# Designing a minibinder against cytidylate kinase

The target is cytidylate kinase from Methanosphaera stadtmanae.

Target sequence: MIITIGGLAGTGTSTTAKTLSQEINIPFISAGDVFRQMAVENNMTLLEFSEFAEGNDNIDKALDKRQAEIANNSENLIVEGRISAFFVNADYRIWLKAPDNVRAERISYREDKSLDTVKQEIAERTASERKRYMEIHDIDIDNLDIYDLIINTDTFNIESTVNIIKKCIENKK

Starting binder: SRMDRRKLEKFLKYVFMTPEERERFEDMSEEELEEEIREGLEILDYFLREAKETGGYSPYFVDILVDAFVLNFLDPAREALERKRRQ

This is the structural model for those sequences.
Amino acid sequence: MIITIGGLAGTGTSTTAKTLSQEINIPFISAGDVFRQMAVENNMTLLEFSEFAEGNDNIDKALDKRQAEIANNSENLIVEGRISAFFVNADYRIWLKAPDNVRAERISYREDKSLDTVKQEIAERTASERKRYMEIHDIDIDNLDIYDLIINTDTFNIESTVNIIKKCIENKK
Amino acid sequence: SRMDRRKLEKFLKYVFMTPEERERFEDMSEEELEEEIREGLEILDYFLREAKETGGYSPYFVDILVDAFVLNFLDPAREALERKRRQ
Repeated sequence: MIITIGGLAGTGTSTTAKTLSQEINIPFISAGDVFRQMAVENNMTLLEFSEFAEGNDNIDKALDKRQAEIANNSENLIVEGRISAFFVNADYRIWLKAPDNVRAERISYREDKSLDTVKQEIAERTASERKRYMEIHDIDIDNLDIYDLIINTDTFNIESTVNIIKKCIENKK
Repeated sequence: SRMDRRKLEKFLKYVFMTPEERERFEDMSEEELEEEIREGLEILDYFLREAKETGGYSPYFVDILVDAFVLNFLDPAREALERKRRQ
């Protein structure tokens, strides 16, 4: 069983993936974990590989391909990544969303920044991210048609979100 | 495009902190853990400012590192701090 969990910053994707992994006893891998593995595979330190990735769009594409390869060689895996659903052959594709103000509040608390600063940064980052995903990956991040389940994590806390996902995978064939 | 290599390396140590490395949080005092979180947030802020100024990292890559920083360091450190405050 291959599950992808994606979402914008502040929607709780990493926490949801970790908690689901623990509750259904399926390993998870994040995009960061894949990046780390690629550094090792290229005989580079994380610092060297991070500097190599600077200004190199091919690394972003290679990351996506490597996620797909790892999932294809796995019987059971949760893949956590913002656009992983577009590249991974998954049984369940899950998107987490939250209103921009809720995302801003979570990020403001998390990063110990003023809410006004974070709101400005989110607006700028969201616009830049959408443009970049289209330019590099030919992905419209706002098109949710590929996802099997979309959960509003303002309405549902982590426990409820994980329980909904468990019910989805338990009752769907 | 001249991010300080020592600061980038320090940031990446938080980003890729292992479960074994996180075990030390249980042995740290409340005050030590608060200081560690503050240092982590300062280096995160440095990375975000320099990444924006240089423009050399894609937003996708920045998001991967920030998400990993939160998952591997910030959330576990704050969870450990909450456990200590309840004791």

All structures and outcomes here are computed predictions, untested by experiment.

## Helix 4 and the loop before it

Trial 1. What do D45S and P59D do to the starting design?

Result: Predicted binding is about the same. Binder D59 trades proline's contact with target E129 for salt bridges to R125 and R132, while binder S45 hydrogen-bonds to target E121. The pose shifts and other contacts disappear, perhaps cancelling these gains. The start remains the reference, the best design so far, on which each trial builds.

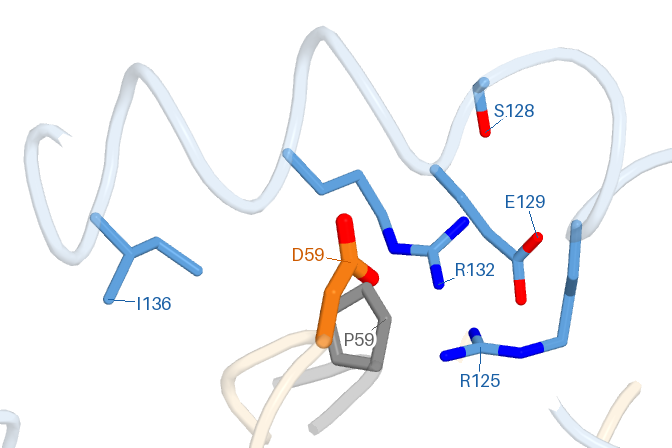
P59D near target R125 and R132, with the old side chain gray, the new one orange and target residues blue. Only one of the repeated predictions is pictured each time, with dashes for its possible hydrogen bonds; a bond that most other predictions lack is treated as absent in the text.

Trial 2. How do F61M and A68S fare together?

Result: The pair is predicted to improve binding and enters the reference. Binder M61 keeps the contact with target F35 but gives up A53, and binder S68 only grazes target G32. Binder Y57 and Y60 gain hydrogen bonds to target S50 and Q67, respectively. Flexible methionine may let its neighbors settle, though neither change is tested alone.

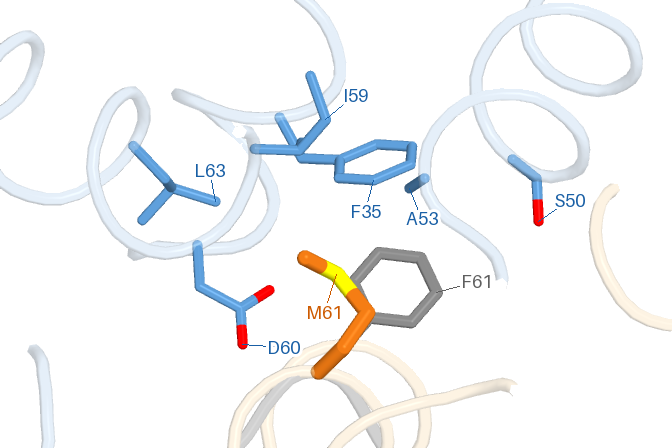
F61M near target F35 and A53.

Trial 3. What follows from Y57V in the loop?

Result: Predicted binding is far weaker. The binder's tyrosine lies against target S50 and E54 and hydrogen-bonds to S50, whereas valine retains only E54. Binder helix 1 also loses contacts, suggesting that a long polar side chain here steadies the wider interface.

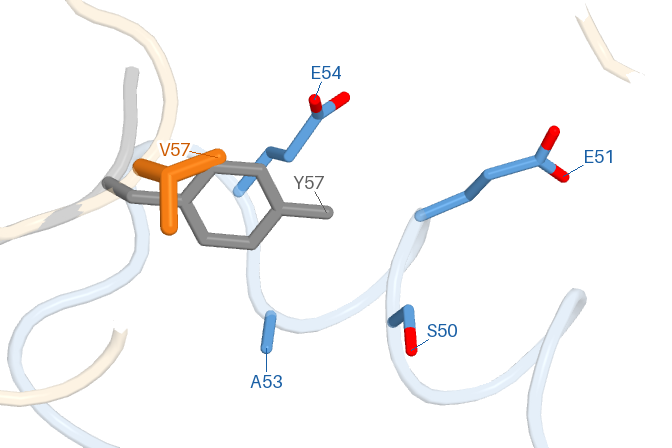
Y57V near target S50 and E54.

## Helices 1 and 4 and their surroundings

Trial 4. Does E9Q in helix 1 make a difference?

Result: Expected affinity hardly moves, and the reference stands. Both side chains rest against target L47, a contact that apparently needs no charge.

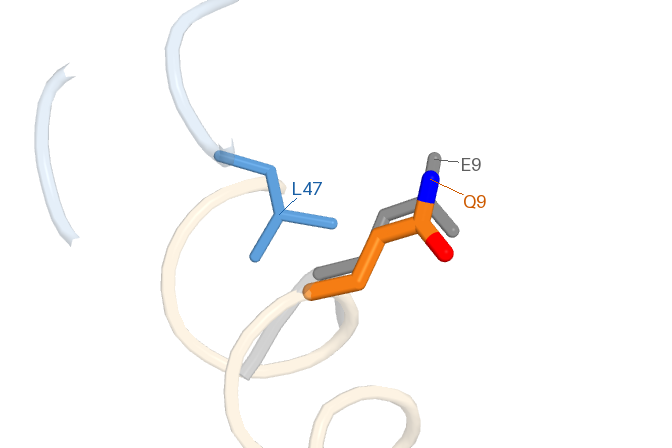
E9Q beside target L47.

Trial 5. What is the effect of R2E with Y60E?

Result: The calculation disfavors them. On binder helix 4, Y60 touches target L63, I83 and Y133, among others, and hydrogen-bonds to D64 and Q67. Glutamate bonds to target H137 but brings negative charge near target D60 and D64, a likely source of repulsion. Binder position 2 only brushes target E54 either way.

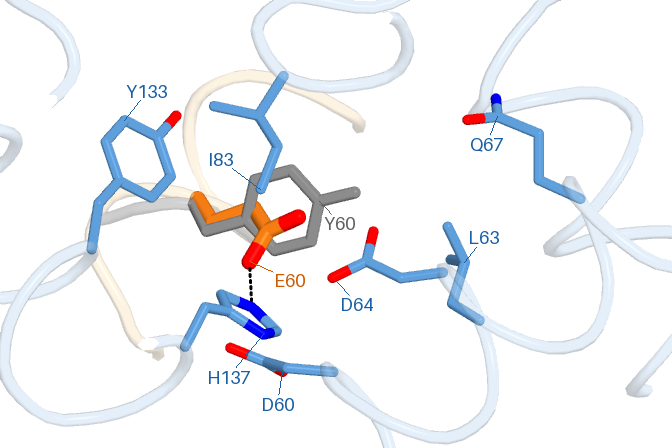
Y60E among target D60, D64, Y133 and H137.

Trial 6. How does helix 4 respond to D67R?

Result: The change is predicted to impair binding. Binder D67 sits near the like-charged target E80, while arginine forms a salt bridge with it and hydrogen-bonds to target G7 and T13. Those gains do not explain the outcome. Accommodating the larger residue may cost more elsewhere, as binder L41 and L44 lose target E111.

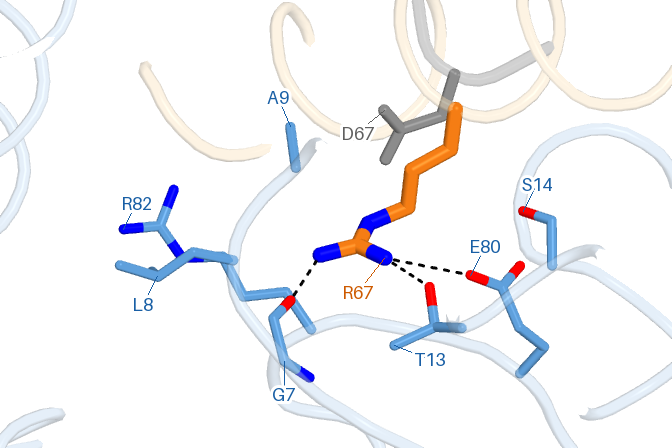
D67R near target G7, T13, E80 and R82.

Trial 7. What happens with R2Y and Y57R?

Result: Predicted binding is essentially unchanged, so neither is kept. Binder R57 preserves a hydrogen bond to target S50 and adds a salt bridge to E54, while binder Y2 finds no lasting partner. Unlike valine, arginine seems long and polar enough to stand in for tyrosine.

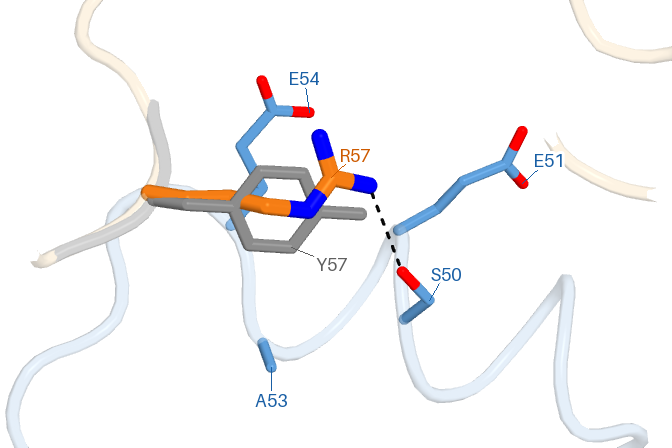
Y57R near target S50 and E54.

Trial 8. Does I64L in helix 4 matter?

Result: It is expected to reduce affinity. Isoleucine touches target A31 and L63, but leucine meets A31 and G32. Binder Y60 also loses packing against target L63 and D64. Since the two residues are isomers, the position of the branch probably determines the fit.

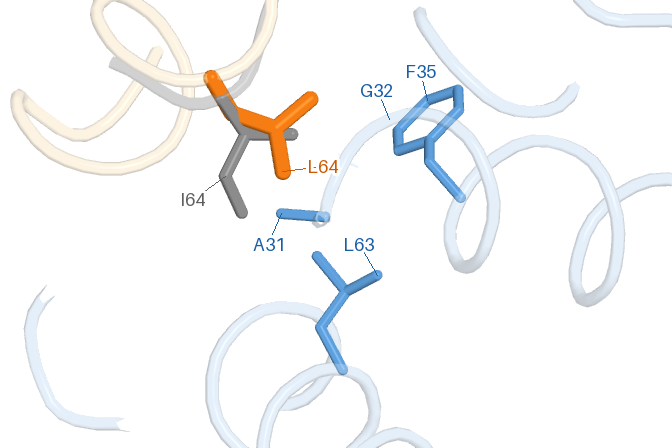
I64L near target A31, G32 and L63.

Trial 9. How do R5T and V70D compare with the reference?

Result: Together they are predicted to weaken binding. In binder helix 1, threonine forfeits the salt bridge from R5 to target E51. In helix 4, D70 adds a salt bridge to target R110, which valine simply touches, but approaches the acidic target E111. Either the lost bridge or the new repulsion could be responsible.

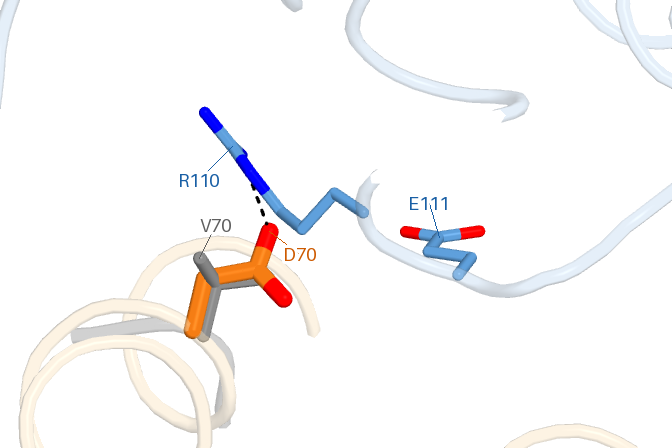
V70D beside target R110 and E111.

Trial 10. What comes of I43L with M61F?

Result: Predicted binding is weaker. Binder position 43, in helix 3, makes no stable target contact with either residue. F61 reaches target S50 and A53 as well as F35, yet binder Y57 loses a hydrogen bond to S50 and binder Y60 loses packing. As in trial 2, the ring may crowd its neighbors, although I43L could contribute.

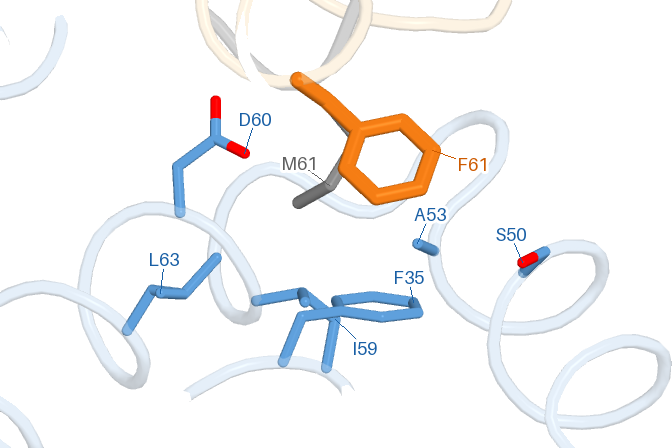
M61F near target F35, S50 and A53.

Trial 11. What does L12A do in helix 1?

Result: The calculation strongly disfavors it. Leucine rests on target L47 and S50, whereas alanine scarcely reaches L46 and L47. Binder F16 also loses its backbone hydrogen bond to target R36. Leucine's nonpolar bulk probably seats the helix on this patch.

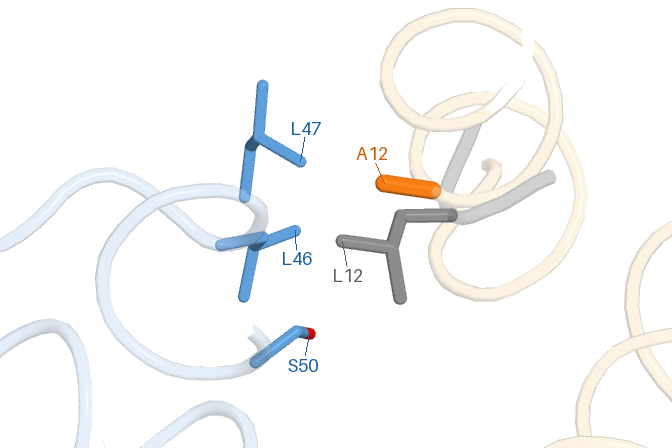
L12A near target L46, L47 and S50.

## The connecting loop and its flanking helices

Trial 12. How does the loop take G56N?

Result: Affinity is expected to fall. Asparagine retains glycine's backbone hydrogen bond to target G55 and adds a bond to E54. However, binder Y57 and F16 lose hydrogen bonds to target S50 and R36, respectively. The added side chain may nudge the binder out of position.

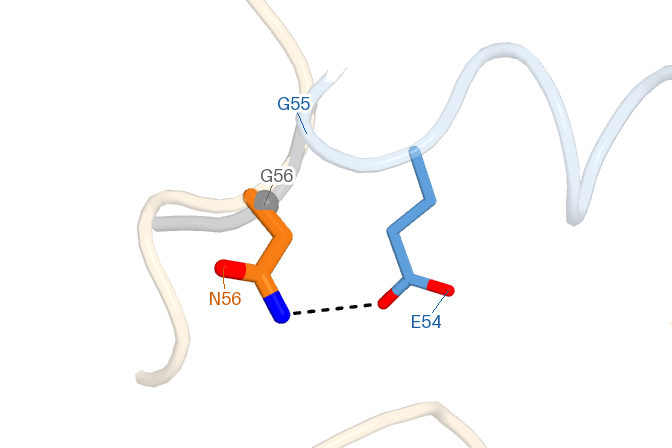
G56N beside target E54 and G55.

Trial 13. What about K13R with G56E?

Result: This pair is predicted to impair binding. Binder position 13, in helix 1, has no consistent target partner before or after. Binder E56 keeps the backbone bond to target G55 but puts its charge beside target E54. Repulsion is plausible, and binder Y57 and F16 again lose hydrogen bonds, though Y57 gains one to E54.

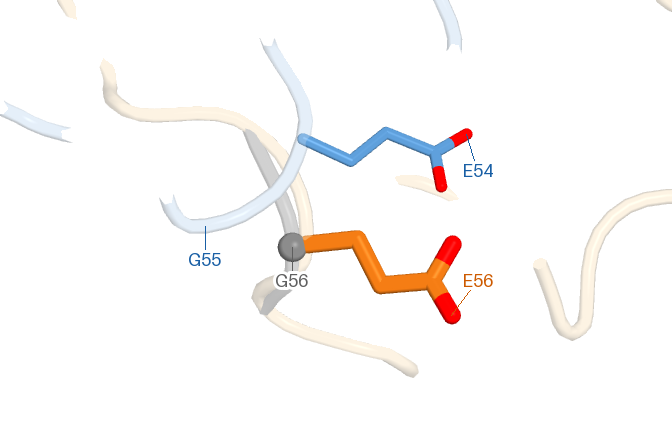
G56E beside target E54 and G55.

Trial 14. How does Y60I fare in helix 4?

Result: It is predicted to strengthen binding and joins the reference. Isoleucine gives up tyrosine's hydrogen bonds and several contacts, keeps target D60 and Y133, and adds R132. Binder Y57 now reaches target A53, and binder M61 reaches target I59. A compact, uncharged residue may allow closer seating without the repulsion suspected for glutamate.

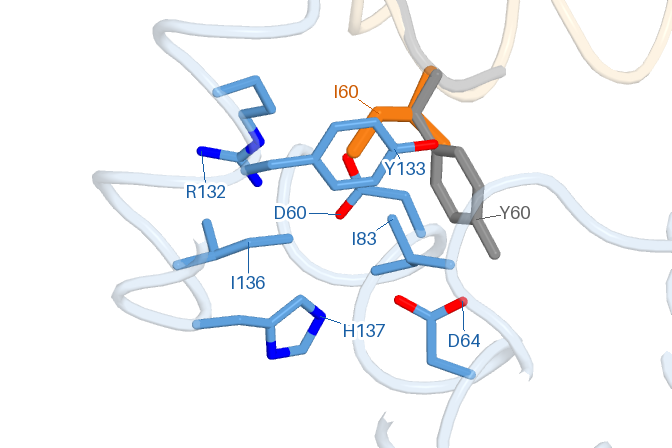
Y60I among target D60, R132 and Y133.

Trial 15. What do G56A and L65F do together?

Result: They are expected to enhance affinity slightly, and both are carried forward. Binder A56 exchanges the backbone bond to target G55 for contact with E54. On binder helix 4, F65 lies against target F35, which leucine only skims. Aromatic packing may help, and alanine may fit where larger residues do not, but their contributions cannot be separated.

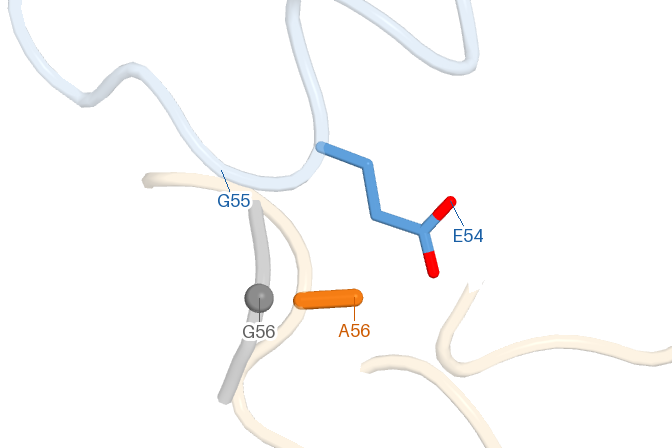
G56A beside target E54 and G55.

Trial 16. What is the outcome of L41F with P59D?

Result: The calculation shows no clear preference, so the reference stays. In binder helix 3, position 41 moves from target E111 to Y109. Binder D59 hydrogen-bonds to target S128 and touches R125, but loses proline's contacts with E129 and R132 and lacks the salt bridges of trial 1. Gains and losses appear to balance.

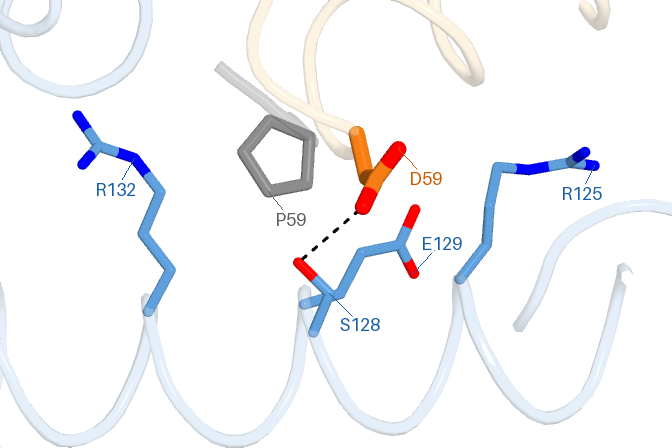
P59D near target R125, S128, E129 and R132.

## The whole interface

The best design carries G56A, Y60I, F61M, L65F and A68S. Its predicted binding is far stronger than the start's, and its interface is modelled with confidence.

Final binder: SRMDRRKLEKFLKYVFMTPEERERFEDMSEEELEEEIREGLEILDYFLREAKETGAYSPIMVDIFVDSFVLNFLDPAREALERKRRQ

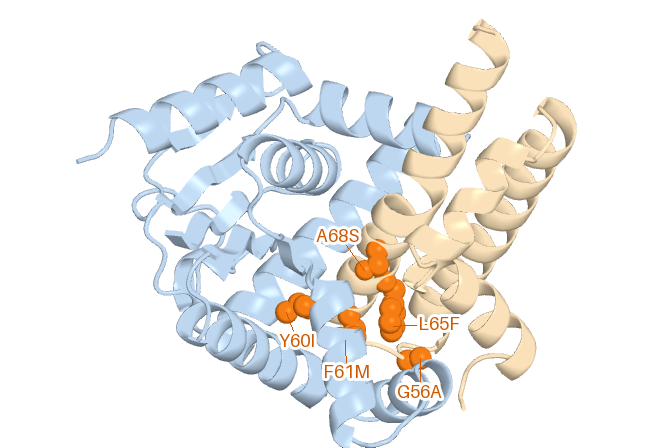
The final complex, with the target pale blue, the binder pale orange and side chains that differ from the start as orange spheres.

The predictions favor a nonpolar center on binder helix 4: compact I60 against target Y133, flexible M61 and perhaps aromatic F65 against target F35, and beta-branched I64 against target A31 and L63. On helix 1, they favor leucine's bulk at position 12. In the loop, they favor a small residue at 56 and a long one at 57, tyrosine or arginine, that can hydrogen-bond to target S50. Binder R5, F16 and D63 also supply modelled salt bridges or packing, though none is tested alone.

The predictions argue against alanine at binder position 12, valine at 57, leucine at 64, arginine at 67 and asparagine at 56. Paired changes also suggest avoiding acids at 56, 60 and 70, which face acidic target residues. A new hydrogen bond or salt bridge often brings no predicted gain when established contacts are lost with it.